# Editing a nanobody against a Halobacillus DUF3221 protein

The target is a DUF3221 domain-containing protein from Halobacillus, or possibly one domain of it: MLTLCLITGCTNAGPIKSFEGYFHTVEASNTLRIDCSSAVQENDPYDTDIGYMCKVEVTENTIIETEDGKKLNVNDLAELDVEKTNTPKGVKVDLAEEQDINTSSSSREGLKASKIVISN

The starting nanobody, numbered sequentially rather than by an antibody scheme: QVQLQESGGGLVQAGGSLRLSCAASGSILSFFFVGWYRQAPGKEREFVAGISFIGRIKYADSVKGRFTISRDNAKNTVYLQMNSLKPEDTAVYYCAVQPPSVGGRNLKRVSDMDYWGQGTQVTVSS

This is the structural model for those sequences.
């Protein structure tokens, strides 16, 4: 799909390979809820939306680590959720494949991570 | 399930101030998007202010510069500081919460909020 930028302030509405956000919780089936609002380029002309979540799957191939390189697993992330830390942790997510997260809510589900780096 | 309780309403003269509180039990407020809404007699419930779990804040245009939303995670409470009150601010004020969603949230759409408090009356006399 060809995305055409016609105006000043061009947005990147195409597929992305990585994004930064804030970790919320771990759901069942090793799925992470991550605020991806800074990466979503959806039109909101009335400024009514307060944020977007992405659901990111941790697979057997997913590398999880801290910024200083300490390896983690999904159970370690579950101890960092917002209910336990009272402060959302920043994360960077590298996706296993490029994904377009802008087109619909379903495009923000089923994302698979190759790497997750969580802030100290 | 989360239960919400508003307090701090009352009668105040125009130009005065009130501070509303929304205390939660059964879950922590930093887990949710939290909003304040109000309903005047004969009108539909409308958005006033909201705060996300990461601290992003939105206000209705009619209250910007006069109202301030804040959160105290230690007390599991969200506040609405209302300054420079006008008679048109008279309403029942409600707090409401919803879990974060992949689809985003239209804060002006009252039907998207999952849990509501009972409301507190604010009356501003001229």
């Amino acid at each position: 799909m060809l995305t055409l930028c016609l105006i000043t302030g061009c947005t990147n509405a195409g597929p992305i390979k990585s994004f930064e956000g804030y970790f919320h919780t771990v759901e069942a089936s090793n799925t992470l809820r991550i605020d991806c609002s800074s990466a979503v380029q959806e039109n909101d002309p009335y400024d009514t939306d307060i944020g977007y979540m992405c659901k990111v799957e941790v697979t057997e191939n997913t590398i999880i680590e801290t910024e200083d390189g300490k390896k983690l697993n999904v159970n370690d992330l579950a101890e960092l959720d917002v209910e336990k830390t009272n402060t959302p942790k920043g994360v960077k997510v590298d996706l296993a494949e490029e994904q377009d997260i802008n087109t619909s809510s379903s495009s923000r589900e089923g994302l698979k991570a190759s790497k997750i780096v969580i802030s100290n | 399930q989360v239960q919400l309780q508003e307090s701090g309403g009352g009668l105040v003269q125009a130009g005065g101030s009130l501070r509303l509180s929304c205390a939660a039990s059964g879950s922590i407020l930093s887990f949710f998007f939290v909003g304040w809404y109000r309903q005047a007699p004969g009108k539909e419930r409308e958005f006033v202010a909201g705060i996300s779990f990461i601290g992003r804040i939105k206000y209705a245009d009619s209250v910007k510069g006069r109202f301030t939303i804040s959160r105290d995670n230690a007390k599991n409470t969200v506040y609405l500081q209302m300054n420079s009150l006008k008679p048109e601010d008279t309403a029942v004020y409600y707090c409401a919460v919803q879990p974060p969603s992949v689809g985003g949230r239209n804060l002006k759409r009252v039907s998207d909020m999952d849990y509501w408090g009972q409301g507190t009356q604010v009356t501003v006399s001229s």

All structures and outcomes here are computed predictions, with no experiment behind them.

## Trial 1: Phe33Leu and Gly50Met

Phe33Leu in CDR1 and Gly50Met in CDR2 together score below the starting sequence. Phe33 rests against the target's Ile50, which Gly50 only grazes. Neither replacement holds a steady contact, and the binder's Arg56 loses its hydrogen bond to the Ile50 backbone. Leucine is still hydrophobic, but may lack the ring's reach.

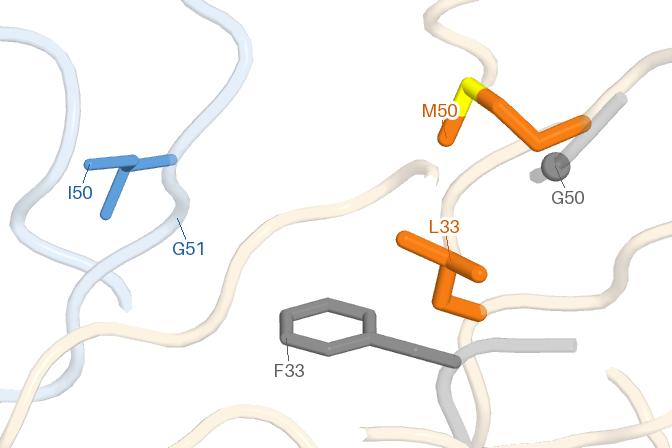
Phe33Leu and Gly50Met near target Ile50 and Gly51, with old side chains in gray, new ones in orange and target residues in blue. The close-ups each come from a single predicted structure, whose polar contacts are dashed; only those that persist from model to model count as bonds in the text.

## Trial 2: Phe33Tyr and Pro100Tyr

Phe33Tyr, paired with Pro100Tyr in CDR3, underperforms in silico. Tyr33 keeps the packing on target Ile50. Tyr100 lies against target His24 and Arg33, but gives up proline's contact with Met53 and its backbone hydrogen bond to Arg33. The binder's Arg56 again loses its bond, while its Asn106 gains one to target Asp49. The starting design remains the parent sequence.

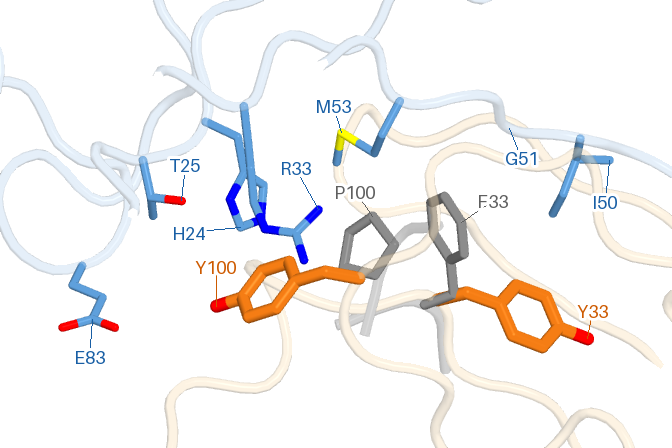
Phe33Tyr and Pro100Tyr with target His24, Arg33, Ile50 and Met53.

## Trial 3: Ser30Lys and Gln98Leu

The predicted effect of Ser30Lys in CDR1 and Gln98Leu in CDR3 is positive. Ser30 only brushes target Val82 and Asn86, whereas Lys30 packs against Glu83. A long, positive side chain plausibly suits that acidic neighbor, although no salt bridge appears. Position 98 has no steady contact before or after, but could still contribute indirectly. Both edits enter the parent sequence.

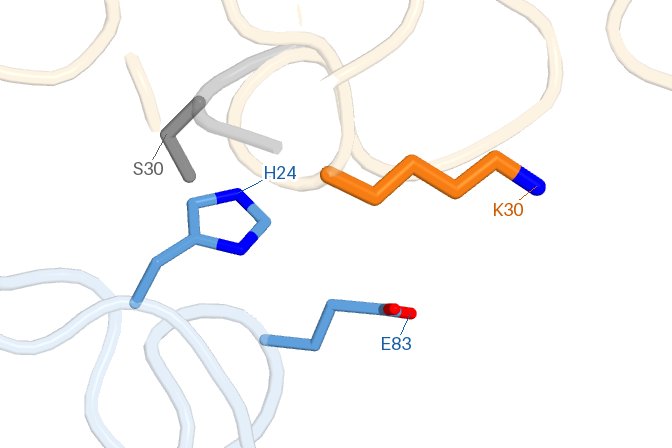
Ser30Lys beside target His24 and Glu83, with the old binder laid onto the new pose.

## Trial 4: Asn106Ser and Lys108Tyr

The CDR3 edits Asn106Ser and Lys108Tyr score above the parent sequence. The old residues have little hold on the target. Ser106 now pairs its backbone with those of target Ile50 and Gly51. Tyr108 packs on Thr48 and Ile50 and hydrogen-bonds to the backbones of Asp47 and Thr48.

The binder's Arg105 also gains salt bridges to target Glu42 and Asp49, though its Lys58 loses one to Asp47. CDR3 seems to settle more closely along this acidic loop, and both edits are kept.

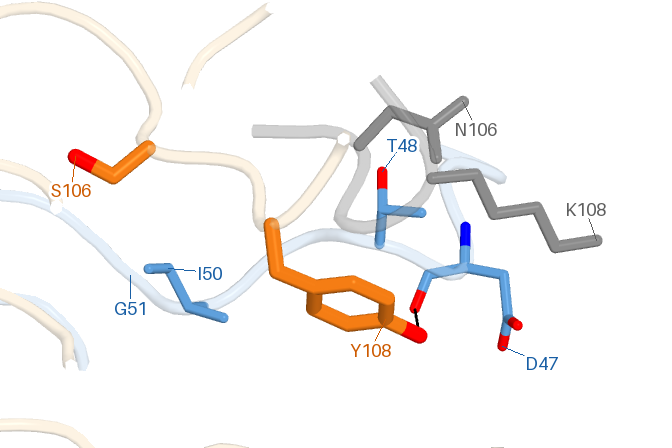
Asn106Ser and Lys108Tyr along target Asp47, Thr48, Ile50 and Gly51, with the old binder laid onto the new pose.

## Trial 5: Phe32Ser and Pro100Ile

Phe32Ser in CDR1, together with Pro100Ile, is strongly disfavored by the calculation. Phe32 covers target Ile50, Gly51 and Met53, a nonpolar patch with which the small, polar serine keeps no steady contact. Ile100 retains His24 and Arg33 and adds Met53, but the binder's Arg105 loses its salt bridges. The missing ring is a likely cost, though the edits are not tested separately.

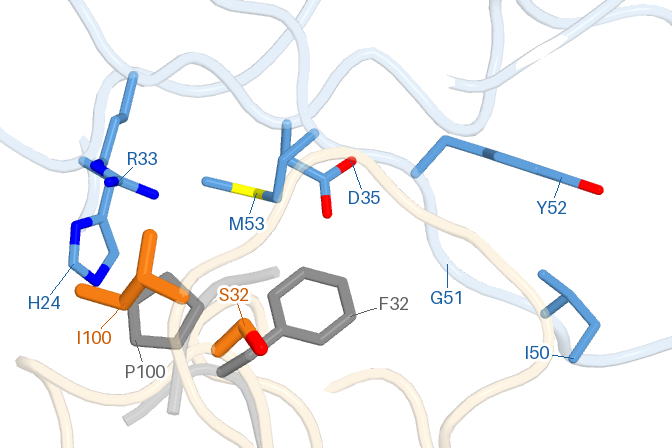
Phe32Ser and Pro100Ile with target His24, Arg33, Ile50, Gly51 and Met53.

## Trial 6: Ser27Lys and Ser101Ile

Ser27Lys in CDR1 and Ser101Ile in CDR3 score far below the parent sequence. Beforehand, Ser27 sits against target Glu83 and Ser101 lightly touches Met53. Afterwards the binder cannot be placed with confidence, so there are no new contacts to explain the drop. Lysine beside glutamate looks attractive on paper, but it does not carry this pair.

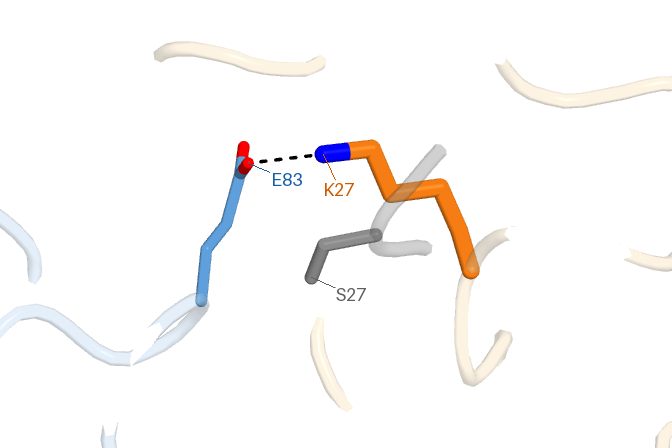
Ser27Lys near target Glu83.

## Trial 7: Leu98Val and Ser106Trp

Leu98Val and Ser106Trp are predicted to destabilize the complex. Val98 loses leucine's faint contact with target Ile50. Trp106 merely skims Thr48 and Asp49, and the backbone pairing with Ile50 and Gly51 disappears, perhaps because the broad ring shifts CDR3. The binder's Lys58 recovers its salt bridge to target Asp47, but that does not make up the difference.

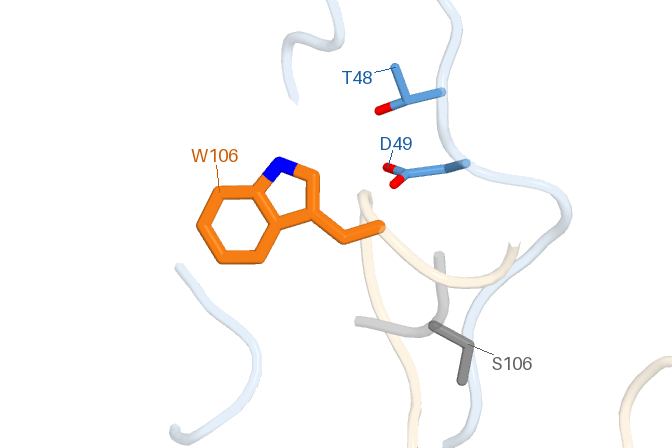
Ser106Trp near target Thr48 and Asp49, with the old binder laid onto the new pose.

## Trial 8: Pro100Leu and Tyr108Leu

Pro100Leu with Tyr108Leu has a large negative predicted effect. Leu100 stays on target His24 and Arg33 and even makes a backbone hydrogen bond to Arg33. Leu108, however, hardly reaches Ile50 and loses tyrosine's bonds to Asp47 and Thr48. The binder's Arg105 salt bridges go too, suggesting that the aromatic residue helps anchor this stretch of CDR3.

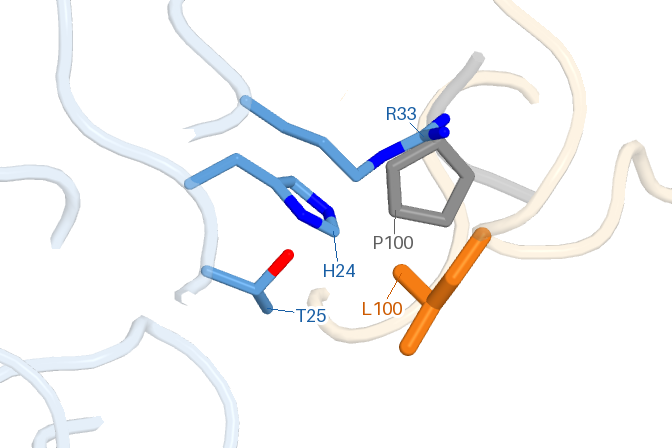
Pro100Leu beside target His24, Thr25 and Arg33, with the old binder laid onto the new pose.

## Trial 9: Phe33Val and Ser101Val

Phe33Val and Ser101Val underperform badly in silico. No reliable pose emerges, so their contacts are unknown. The pair removes the ring that lies on target Ile50 and puts a branched side chain where serine grazes Met53. As with isoleucine, extra bulk at binder position 101 may be hard to accommodate.

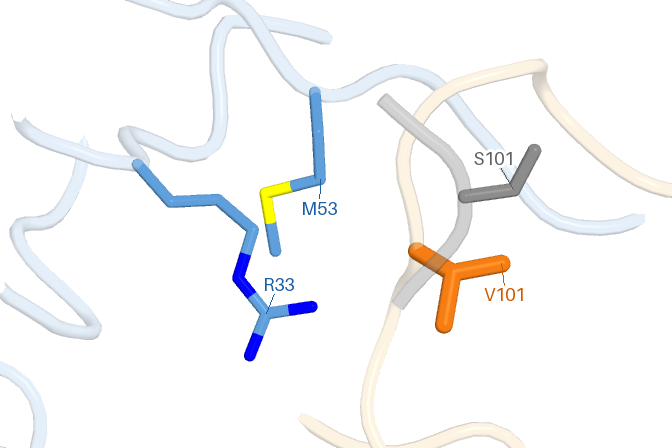
Ser101Val near target Arg33 and Met53.

## Trial 10: Leu29Val and Ile54Val

The calculation disfavors Leu29Val in CDR1 combined with Ile54Val in CDR2. Val29 keeps target Val82 but loses leucine's packing on Asn86 and its backbone hydrogen bond to His24. Val54 holds on to Tyr22 and Asp35 and adds Pro88. Farther away, the binder's Arg105 loses its bridge to target Glu42. Locally, the shortening at position 29 looks the more costly.

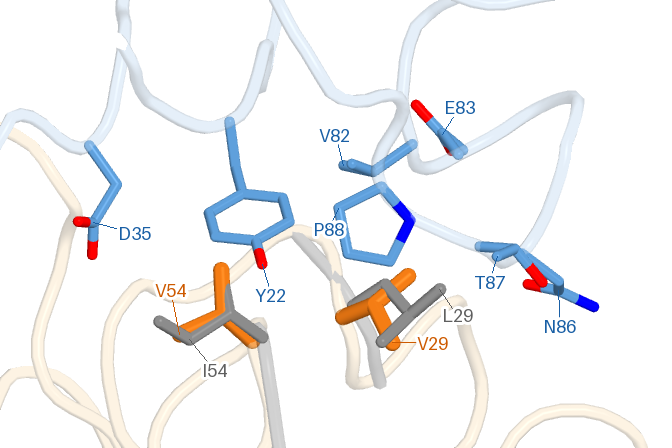
Leu29Val and Ile54Val with target Tyr22, Asp35, Val82, Asn86 and Pro88.

## Trial 11: Phe53Pro and Ser101Phe

Phe53Pro in CDR2 and Ser101Phe score far below the parent sequence. Phe53 nestles among target Tyr22, His24, Asp35, Met53, Val82 and Pro88. Proline is unlikely to fill that space and also constrains the backbone, while position 101 again grows larger. The predicted pose is too uncertain to show which matters more.

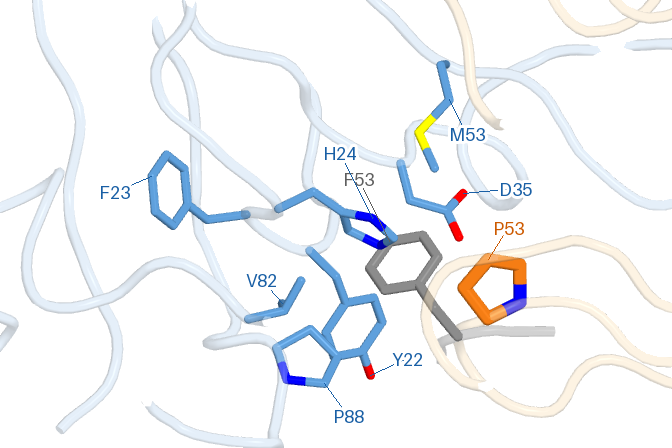
Phe53Pro among target Tyr22, His24, Asp35, Met53, Val82 and Pro88.

## Trial 12: Leu29Ser and Phe33Tyr

Leu29Ser and Phe33Tyr are predicted to destabilize the complex substantially. Ser29 hydrogen-bonds to target Asn86 and the Val82 backbone, replacing leucine's packing there and its backbone bond to His24. Tyr33 still meets Ile50, but the binder's Ser27, Ile54 and Arg56 all lose contacts. Taken with the valine result, this suggests that position 29 needs leucine's nonpolar reach more than new polar bonds.

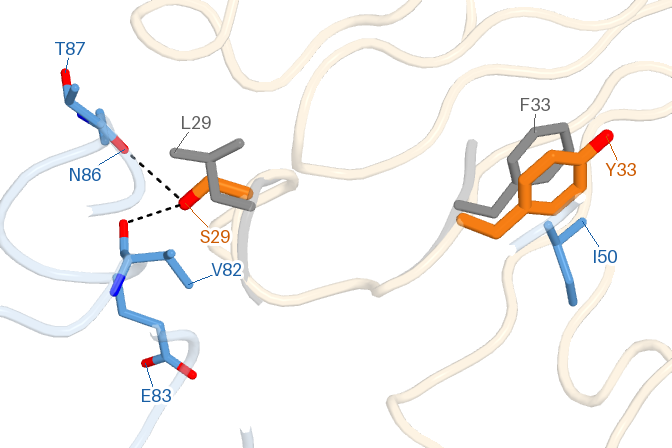
Leu29Ser and Phe33Tyr with target Ile50, Val82 and Asn86.

## Trial 13: Gly104Arg and Ser106Leu

Gly104Arg and Ser106Leu, both in CDR3, outperform the parent sequence in silico. Like the glycine before it, Arg104 makes only glancing contacts, around target Gly51 and Tyr52. Leu106 preserves the backbone pairing that tryptophan lost, and its packing moves from Ile50 to Gly51.

Elsewhere, the binder's Leu98 settles on target Ile50, and its Pro100 regains Met53 and the backbone bond to Arg33. The gain may come from a better-seated loop, and both edits join the parent sequence.

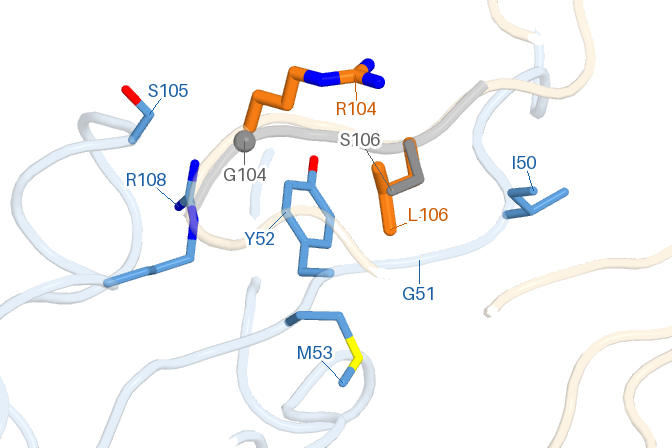
Gly104Arg and Ser106Leu near target Ile50, Gly51, Tyr52 and Met53.

## Trial 14: Pro100Tyr and Leu107Ala

The predicted effect of Pro100Tyr and Leu107Ala in CDR3 is negative. Tyr100 adds a hydrogen bond to target His24 but, as before, loses Met53 and the backbone bond to Arg33. Ala107 keeps Thr48 and no longer reaches Asp49. The binder's Lys30, Phe53 and Leu98 also shed contacts, hinting that the disturbance spreads across the CDRs.

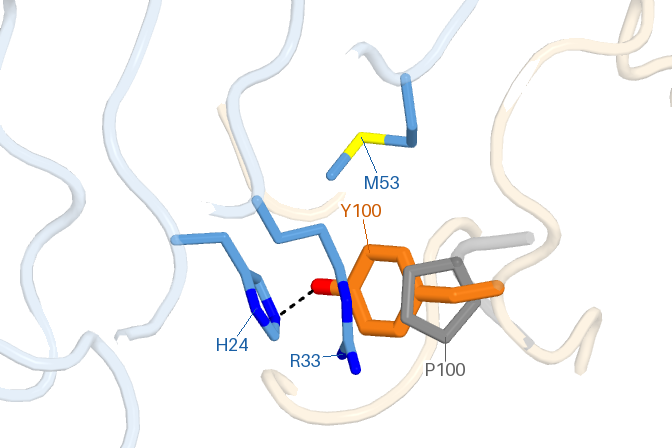
Pro100Tyr with target His24, Arg33 and Met53.

## Trial 15: Lys58Leu and Pro100Lys

Lys58Leu in CDR2 and Pro100Lys are strongly disfavored by the calculation. Leu58 still packs on target Ile50 but, being uncharged, forfeits the salt bridge to Asp47. Lys100 loses His24, Met53 and the backbone bond to Arg33, and lies against Thr25 and Arg33, where like charges may repel. The parent sequence is unchanged.

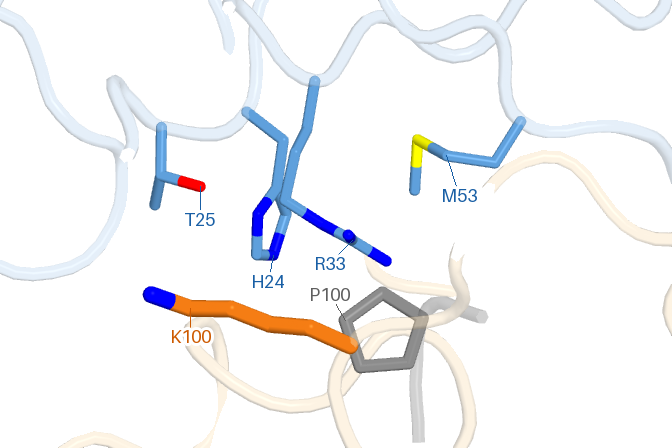
Pro100Lys near target His24, Thr25, Arg33 and Met53.

## What this target wants from a binder

The best design comes from trial 13 and carries Ser30Lys, Gln98Leu, Gly104Arg, Asn106Leu (by way of serine) and Lys108Tyr. It scores far above the start, with a confidently predicted interface.

Its sequence is: QVQLQESGGGLVQAGGSLRLSCAASGSILKFFFVGWYRQAPGKEREFVAGISFIGRIKYADSVKGRFTISRDNAKNTVYLQMNSLKPEDTAVYYCAVLPPSVGRRLLYRVSDMDYWGQGTQVTVSS

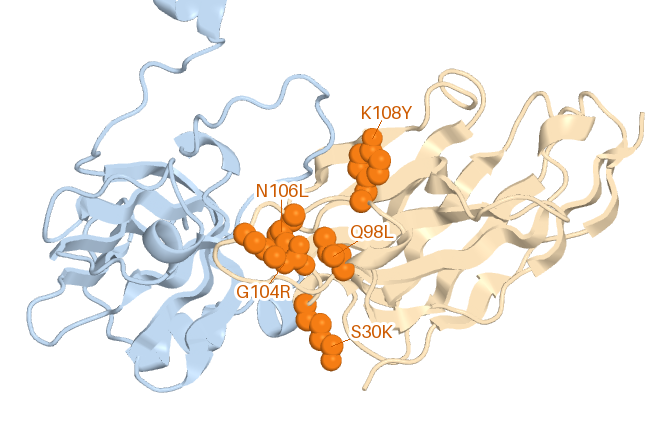
The final complex, with the target in pale blue, the binder in pale orange and side chains that differ from the start as orange spheres.

Because every edit came in a pair, preferences at single positions are inferences. The predictions favor aromatic and nonpolar cover from the binder: Phe32 and Phe33 over target Ile50, Phe53 between the target's strands and Pro88, and Leu29 against target Val82 and Asn86.

Along the target's acidic loop, they favor backbone pairing supported by positive charge. Binder position 106 pairs with Ile50 and Gly51 as serine or leucine, and Tyr108 lies on Thr48 and Ile50. The binder's Arg105 bridges to Glu42 and Asp49, and its Lys58 to Asp47. Elsewhere, its Lys30 rests on target Glu83.

The calculations argue against shrinking the hydrophobic anchors, placing tryptophan at binder position 106, or disturbing Pro100 and Ser101. Every design that replaces Pro100 scores below its parent, and every one that enlarges Ser101 loses a reliable pose. The predictions favor keeping a rigid proline and a small serine there, probably to hold CDR3 in shape.